# Changing an antibody Fv against a HEAT repeat protein

A glutamate on a helix faces several antibody side chains at once at this site on a HEAT repeat domain-containing protein from Cyanophyceae. All structures and outcomes here are computed, and none has been tested experimentally.

Target: MYAISFLSNYQGNQEVISTLTEVAANIAEAPFVRAQALEGIGNKLSHELPENLYQPAVSVVIQGLDDTEAEVRFWSCFAAGALEIKETLPKLQLLAQTDKT

Starting Fv: VH: DVQLQESGPSLVKPSQTLSLTCSVTGDSISSGFWSWIRKFPGNRLEYMGYVHGSGRLFYNPSLKSRISITRDTSKNQYYLDLNSVTTEDTATYYCANIYRNYWGQGTLVTVSA VL: DIVLTQSPATLSVTPGNSVSLSCRASQSVLTLFHWYQQKSHESPRLLIKAATTRLSGIPSRFSGSGSGTDFTLSINSVETEDFGMYFCQQSYSSPFTFGGGTKLEIK

Predicted starting complex, target first:
């Protein structure tokens, strides 16, 4: 918990983002860990990231919107908002944690 | 529902600029990743680049400085310009949003003298 | 660029039999990997996203497996409408890249 939060606030965002992306994409990680990685991606991502870090992060966030675990979907939605990504609306509306529609 | 439609010339002469328009209906291009993809004879697909709703751009390095992707949000259209074309640029060009699984039907552009 | 190598280039099958199509990535793409079908004169049709997730409306005879660098599309009991081109695609690294394709044709 504190380790992921610390990584999310670290000034070397490029190395942190790569690590968070790999953790979020690793199905073998516990849902809580994957969800925290997605929270970290949302908190630390800049639209000014180099493309080699930006696209993997975008891709794992979009993939997480369809995750079987609700906490992963929730934090994927948070990260998608921070990245200004439009996700598949019906699935996010079914999550119903931020919007009812 | 959402439709993407390519338009532009089907024949372009070498050294000219290939210019295509993608008209989008049913969704707004003010968000999301709006891209161009081409399919060469022989079935090789190449991702050319995108413009994001925020204005962020990506161009495939294989196209170097020949490519430009622009948009007009008021018309809900985005555009491809490919400069200095050769016969090797002959392909079917698709506009697409890969993340949202939107694809145009494609337009064949032939580069020939 | 991440190279996706599909094999075989052509796969001849009698309808009713099962087949597997292979795609290998030159480096790990995690599960950010997708399968498309493209029939003549049509746009690519997404079948499987995230290596294993079948899209709504795709018949259950299609399934995907793999992660990292080695991926497989399986078609159980091939039907006549399944013939056409199949492409893999990765969304881990820009530029996104596609495999060279596997043509599934009637034996």
């Amino acid at each position: 918990m504190y380790a992921i939060s610390f990584l999310s606030n670290y000034q070397g965002n490029q190395e942190v983002i790569s690590t968070l992306t790999e953790v979020a994409a690793n199905i073998a990680e516990a849902p809580f860990v994957r969800a925290q990685a997605l929270e970290g991606i949302g908190n630390k991502l800049s639209h000014e990231l180099p493309e080699n870090l930006y696209q993997p992060a975008v891709s794992v966030v979009i993939q997480g919107l369809d995750d079987t675990e609700a906490e992963v979907r929730f934090w994927s939605c948070f990260a998608a908002g921070a990245l200004e990504i439009k996700e598949t609306l019906p699935k996010l509306q079914l999550l119903a944690q931020t919007d009812k529609t | 529902d959402v439709q993407l439609q390519e338009s532009g010339p089907s024949l372009v002469k070498p050294s000219q600029t290939l210019s295509l328009t993608c008209s989008v209906t049913g969704d707004s291009i003010s968000s999301g990743f709006w891209s161009w993809i081409r399919k060469f004879p022989g079935n090789r697909l190449e991702y050319m680049g995108y413009v994001h709703g925020s204005g962020r751009l990506f161009y495939n390095p294989s196209l170097k400085s020949r490519i430009s992707i622009t948009r007009d949000t008021s018309k809900n259209q985005y555009y491809l310009d490919l400069n200095s074309v050769t016969t090797e640029d002959t392909a079917t060009y698709y506009c697409a949003n890969i993340y949202r699984n939107y694809w145009g039907q494609g337009t064949l552009v032939t580069v020939s003298a | 660029d991440i190279v996706l190598t599909q094999s075989p280039a052509t796969l001849s099958v009698t309808p009713g039999n099962s087949v597997s199509l292979s795609c290998r990535a030159s480096q790990s793409v995690l599960t950010l990997f997708h399968w498309y079908q493209q029939k003549s004169h049509e746009s690519p049709r997404l079948l499987i996203k995230a290596a294993t997730t079948r899209l709504s409306g795709i018949p259950s005879r299609f399934s995907g497996s793999g992660s990292g660098t080695d991926f497989t599309l399986s078609i159980n009991s091939v039907e006549t409408e399944d013939f056409g081109m199949y492409f893999c695609q990765q969304s881990y690294s820009s530029p996104f890249t596609f495999g060279g394709g596997t043509k599934l044709e009637i034996k």

H: and L: mark the antibody's heavy and light chains, each numbered sequentially. Unprefixed residues, such as that glutamate, Glu51, belong to the target.

## H:Phe33 to Trp, H:Phe58 to Tyr, H:Tyr99 to Asn

Q: How does this variant compare with the starting design?

A: It is predicted to fare far worse, with no reliable pose. Originally, H:Phe33 rests on Tyr54 and Val58, and H:Phe58 on Glu51. H:Tyr99 hydrogen-bonds to Gln55 and Ser59 and lies against Val58 and Ile62. Crowding or lost packing could each be responsible.

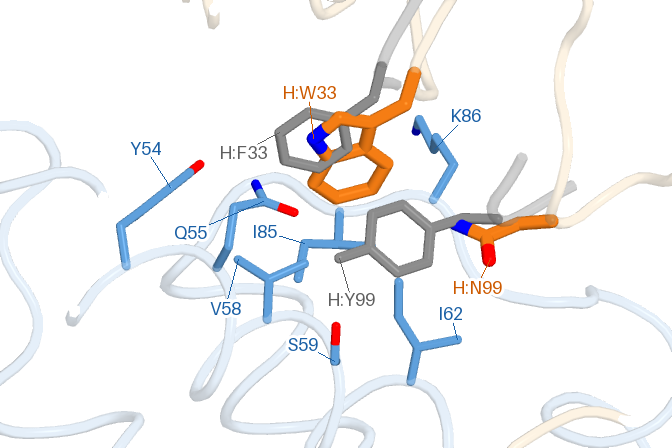
H:Phe33 to Trp and H:Tyr99 to Asn, overlaid on the earlier pose near Tyr54, Val58 and Ile62, with old side chains gray, new ones orange and target residues blue. In every panel, a dashed line is a polar contact in that particular model; the text goes by what most predictions agree on, which may be fewer bonds.

## H:Tyr50 to Phe, L:Tyr92 to Arg

Q: Would the antibody bind better or worse?

A: Far worse, the prediction says, and its placement becomes uncertain. Phenylalanine lacks the hydroxyl that bonds H:Tyr50 to Glu51, while arginine replaces a ring resting on Pro56. Either loss may matter.

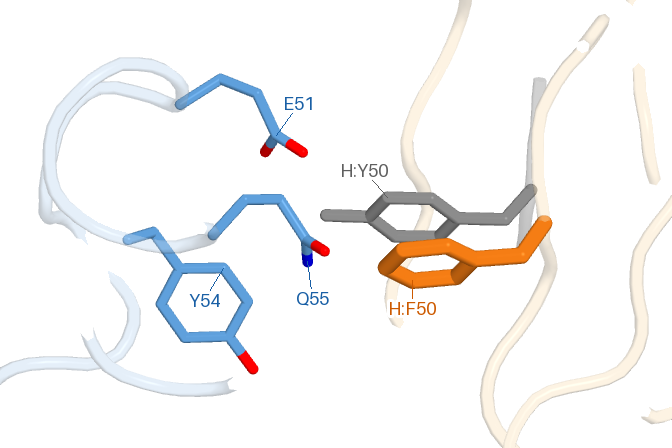
H:Tyr50 to Phe, overlaid on the earlier pose near Glu51.

## H:Phe58 to Asn, L:Ser94 to His

Q: Do these changes make the antibody stick better?

A: No, predicted binding stays roughly level, and neither is kept. Both positions still touch Glu51. L:His94 hydrogen-bonds to Gln55 instead of Glu51, perhaps an even trade.

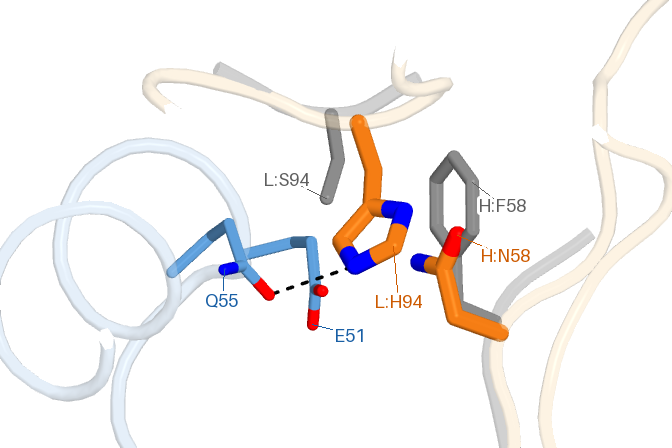
H:Phe58 to Asn and L:Ser94 to His beside Glu51 and Gln55.

## L:Leu32 to Phe

Q: Would you expect this to destabilise the complex?

A: Yes, severely: the prediction finds no dependable pose. The leucine in CDR-L1 fits against Ser59 and Val60, where a rigid ring probably lacks room.

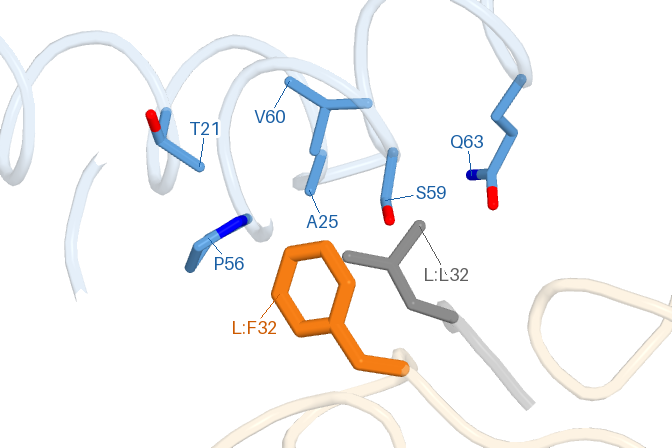
L:Leu32 to Phe, overlaid on the earlier pose near Ser59 and Val60.

## H:Tyr99 to Pro

Q: Could this boost binding?

A: No, predicted binding falls sharply and the pose is unresolved. Proline gives up the tyrosine's hydrogen bonds and its reach toward Val58 and Ile62, and may also distort CDR-H3.

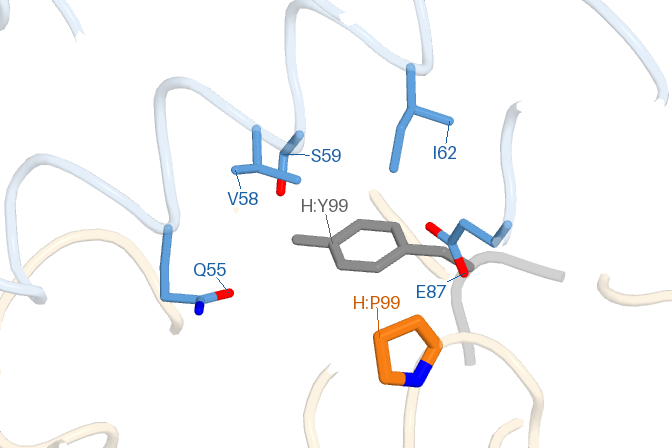
H:Tyr99 to Pro near Gln55, Val58, Ser59 and Ile62.

## H:Phe33 to Met, H:Phe58 to Leu, H:Arg100 to Lys

Q: In brief, what is the predicted consequence?

A: Steep decline, without a trustworthy pose. H:Arg100 only grazes Lys86, and H:Phe58 has already been replaced without net loss. That casts suspicion on removing the H:Phe33 ring from Tyr54 and Val58, though this change is not isolated.

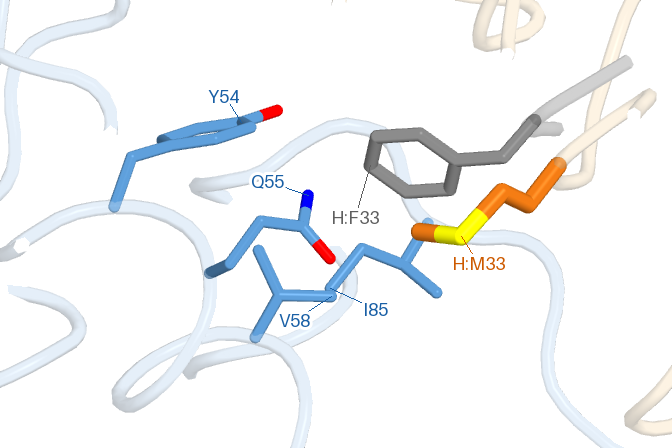
H:Phe33 to Met, overlaid on the earlier pose near Tyr54 and Val58.

## H:Ser31 to Asp, L:Phe96 to Leu

Q: How does this variant fare?

A: It is predicted to fare better, and becomes the best design so far. H:Asp31 still touches Lys86, whose charge may suit it, although no salt bridge appears. L:Leu96 stays against Gln55, which gains hydrogen bonds to L:Ser94 and the L:Ser91 backbone. The smaller side chain may let CDR-L3 settle closer, but the two changes share the credit.

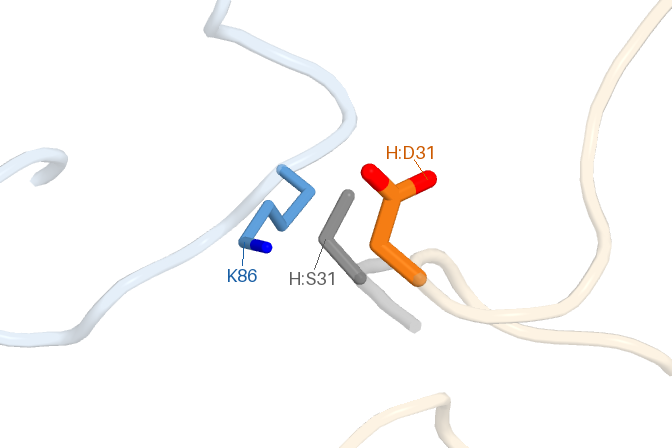
H:Ser31 to Asp beside Lys86.

## L:Tyr92 to Phe

Q: Would binding be better or worse?

A: Neither is expected, so tyrosine stays. Both rings rest on Pro56, suggesting that the hydroxyl adds little.

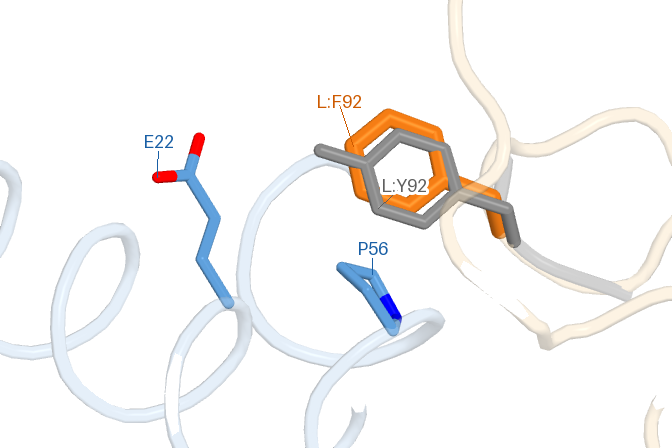
L:Tyr92 to Phe beside Pro56 and Glu22.

## H:Ser54 to Phe, H:Arg56 to Lys

Q: Does this pair tighten binding?

A: No, predicted binding is worse. Position H:54 goes from brushing His47 to lying against Thr88 and Lys91. H:Lys56 keeps the Glu51 salt bridge and Tyr54 contact, but loses arginine's hydrogen bonds to the His47 and Leu49 backbone. Packing on Lys86, Glu51 and Val58 also slips elsewhere. Charge alone may not replace arginine's several hydrogen-bond donors, though the new ring could also be at fault.

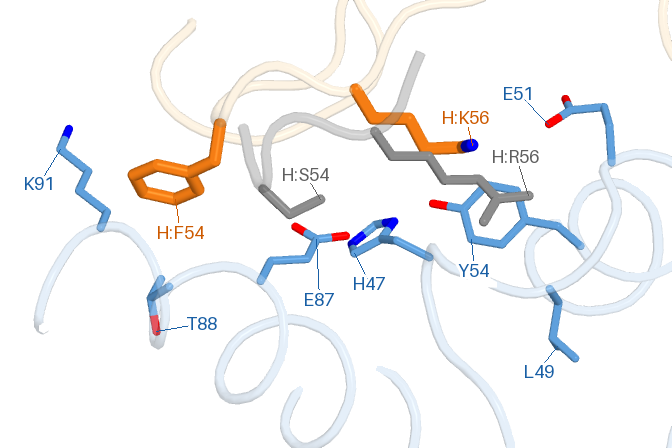
H:Ser54 to Phe and H:Arg56 to Lys among His47, Leu49, Glu51, Thr88 and Lys91.

## H:Asp31 to Thr, L:Ser94 to Tyr

Q: Should this destabilise the complex?

A: Yes, greatly, according to a prediction that cannot place the antibody firmly. Threonine removes the charge near Lys86. Tyrosine may be too long where serine bonds to both Glu51 and Gln55, although histidine was accommodated earlier.

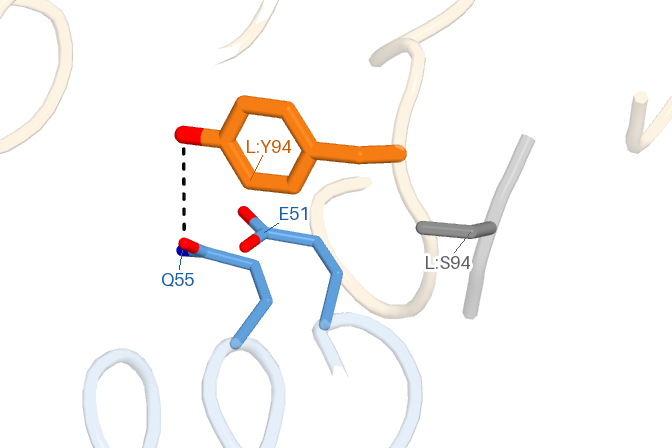
L:Ser94 to Tyr near Glu51 and Gln55.

## H:Tyr50 to Phe, H:Asn97 to Lys, L:Tyr92 to Leu

Q: Could these strengthen binding?

A: No, binding is expected to be much weaker, with no settled pose. H:Asn97 hardly reaches Glu87. The hydroxyl bonding to Glu51 and the ring on Pro56 again disappear together, so their effects remain entangled.

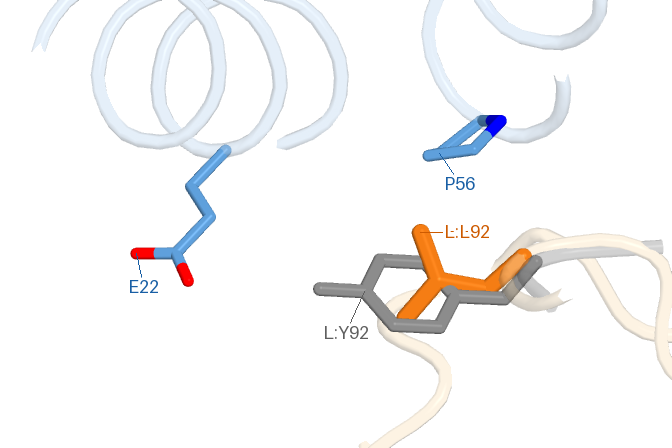
L:Tyr92 to Leu, overlaid on the earlier pose near Pro56.

## H:Tyr50 to Phe, H:Arg56 to Lys

Q: What is the predicted effect, in short?

A: A large decline, leaving the pose in doubt. The lysine variant above kept a pose, so additionally removing the hydrogen bond from H:Tyr50 to Glu51 plausibly deepens the damage.

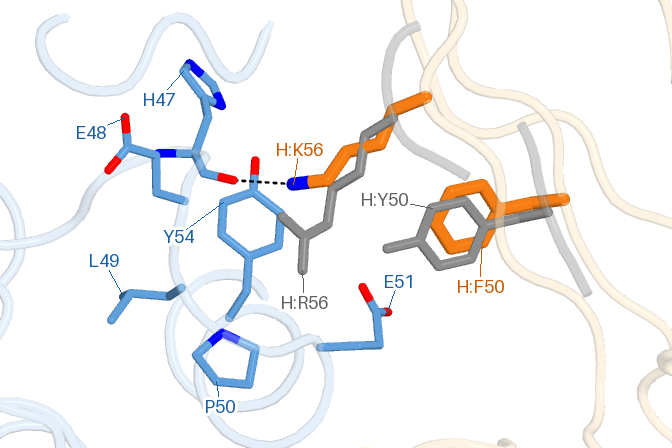
H:Tyr50 to Phe and H:Arg56 to Lys near His47, Leu49 and Glu51.

## H:Asn97 to Val, L:Ser91 to Met, L:Ser94 to Arg

Q: How does this compare with the best design so far?

A: It is predicted to fare far worse, with no credible pose. H:Asn97 is peripheral, but L:Ser91 bonds through its backbone to Gln55 and Ser59, and L:Ser94 bonds to Glu51 and Gln55. Long side chains may push this closely fitted loop away.

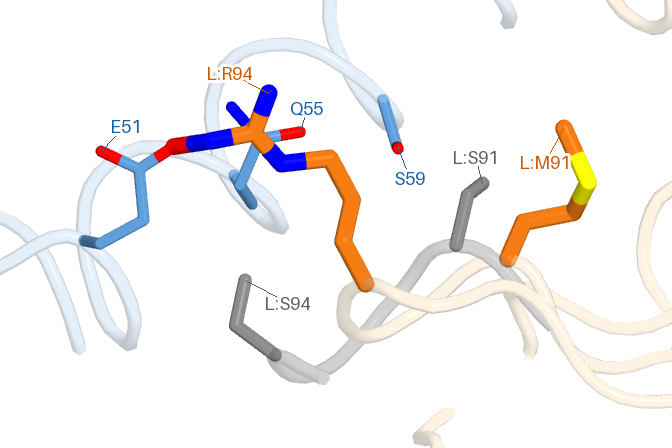
L:Ser91 to Met and L:Ser94 to Arg near Glu51, Gln55 and Ser59.

## H:Tyr50 to Arg, H:Ile98 to Leu, H:Tyr99 to His

Q: Would this variant bind better or worse?

A: Better, in the prediction, and all three changes carry forward. H:Arg50 replaces a neutral hydrogen bond to Glu51 with a salt bridge. H:His99 retains packing on Ile62 but drops the Val58 contact and both hydrogen bonds, so those appear dispensable here. Neither residue at H:98 holds a steady target contact. The charge pair is a plausible, unproven source of the gain.

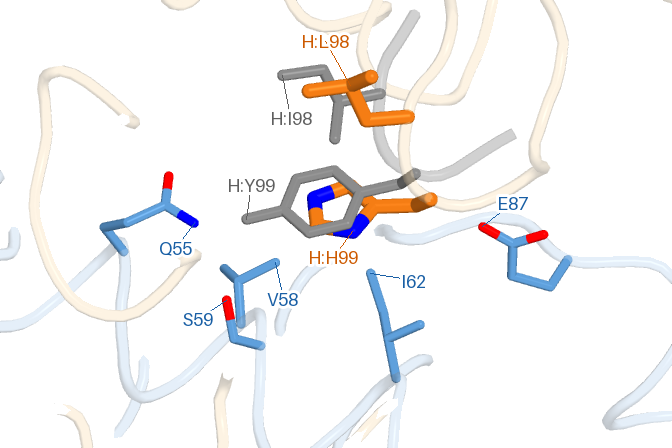
H:Ile98 to Leu and H:Tyr99 to His near Gln55, Ser59 and Ile62.

## L:Leu32 to His, L:Tyr92 to Trp

Q: Does the antibody hold on better?

A: No, predicted binding is far worse and no clear pose emerges. L:Leu32 now touches Pro56, Ser59 and Val60, and a ring there may again fit poorly. Tryptophan could also crowd Pro56.

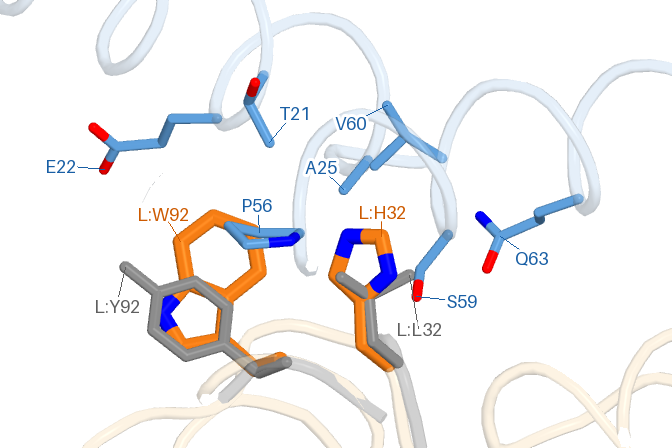
L:Leu32 to His and L:Tyr92 to Trp, overlaid on the earlier pose near Pro56, Ser59 and Val60.

## L:His34 to Tyr

Q: Would you expect this to destabilise the complex?

A: No, it is predicted to stabilise it, and the change is kept. Histidine makes no lasting target contact and tyrosine only skims Gln63, which explains little. H:Arg50 gains a hydrogen bond to Gln55, so the benefit may be indirect.

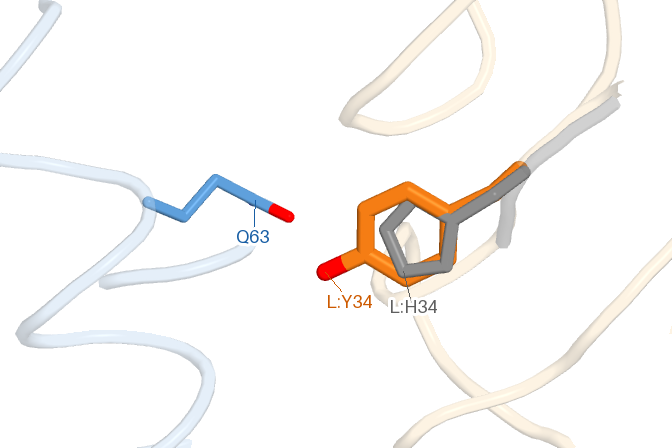
L:His34 to Tyr near Gln63.

## H:Arg50 to Asn

Q: Could this boost binding?

A: No, predicted binding drops steeply, so arginine stays. Short, neutral asparagine loses the Glu51 salt bridge and the Gln55 hydrogen bond. L:Leu32 picks up Gln63, but H:Phe33 leaves Ile62 and L:Thr31 loses its bond to Gln63. This position seems to need a polar group that reaches Glu51.

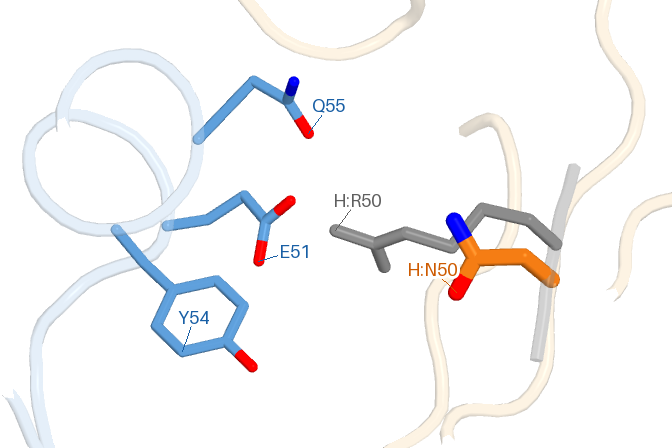
H:Arg50 to Asn near Glu51 and Gln55.

## What this target wants

The best design overall carries H:Asp31, H:Arg50, H:Leu98, H:His99, L:Tyr34 and L:Leu96. It is predicted to bind far better than the starting design, with a confidently modelled interface.

Final Fv: VH: DVQLQESGPSLVKPSQTLSLTCSVTGDSISDGFWSWIRKFPGNRLEYMGRVHGSGRLFYNPSLKSRISITRDTSKNQYYLDLNSVTTEDTATYYCANLHRNYWGQGTLVTVSA VL: DIVLTQSPATLSVTPGNSVSLSCRASQSVLTLFYWYQQKSHESPRLLIKAATTRLSGIPSRFSGSGSGTDFTLSINSVETEDFGMYFCQQSYSSPLTFGGGTKLEIK

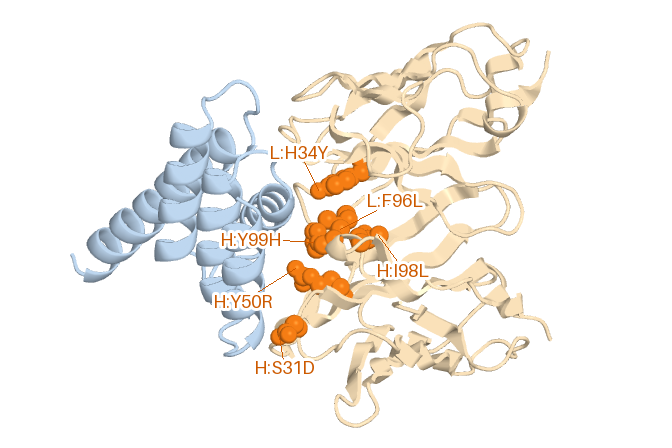
The final complex, with the target pale blue, the antibody pale orange and changed side chains as orange spheres.

The predictions favor arginines at H:50 and H:56 around Glu51, with H:Arg56 also bonding to the backbone of the His47–Leu49 loop. They favor keeping H:Phe33 against Tyr54, Val58 and Ile62, histidine or tyrosine at H:99, and leucine at L:32. Pro56 accepts tyrosine or phenylalanine at L:92, while small serines at L:91 and L:94, beside L:Leu96, suit Gln55. Tyrosine is preferred to histidine at L:34.

L:Thr31 bonding to Gln63 and L:Lys49 pairing with Asp66 add contacts that no variant tests. H:Asp31 ends up near the like-charged Glu84, so its own value is uncertain.

The clearest things to avoid are phenylalanine at L:32, proline at H:99 and asparagine at H:50. Phenylalanine at H:50, lysine at H:56 and long side chains at L:91 or L:94 also look unfavorable, though only in combination with other changes.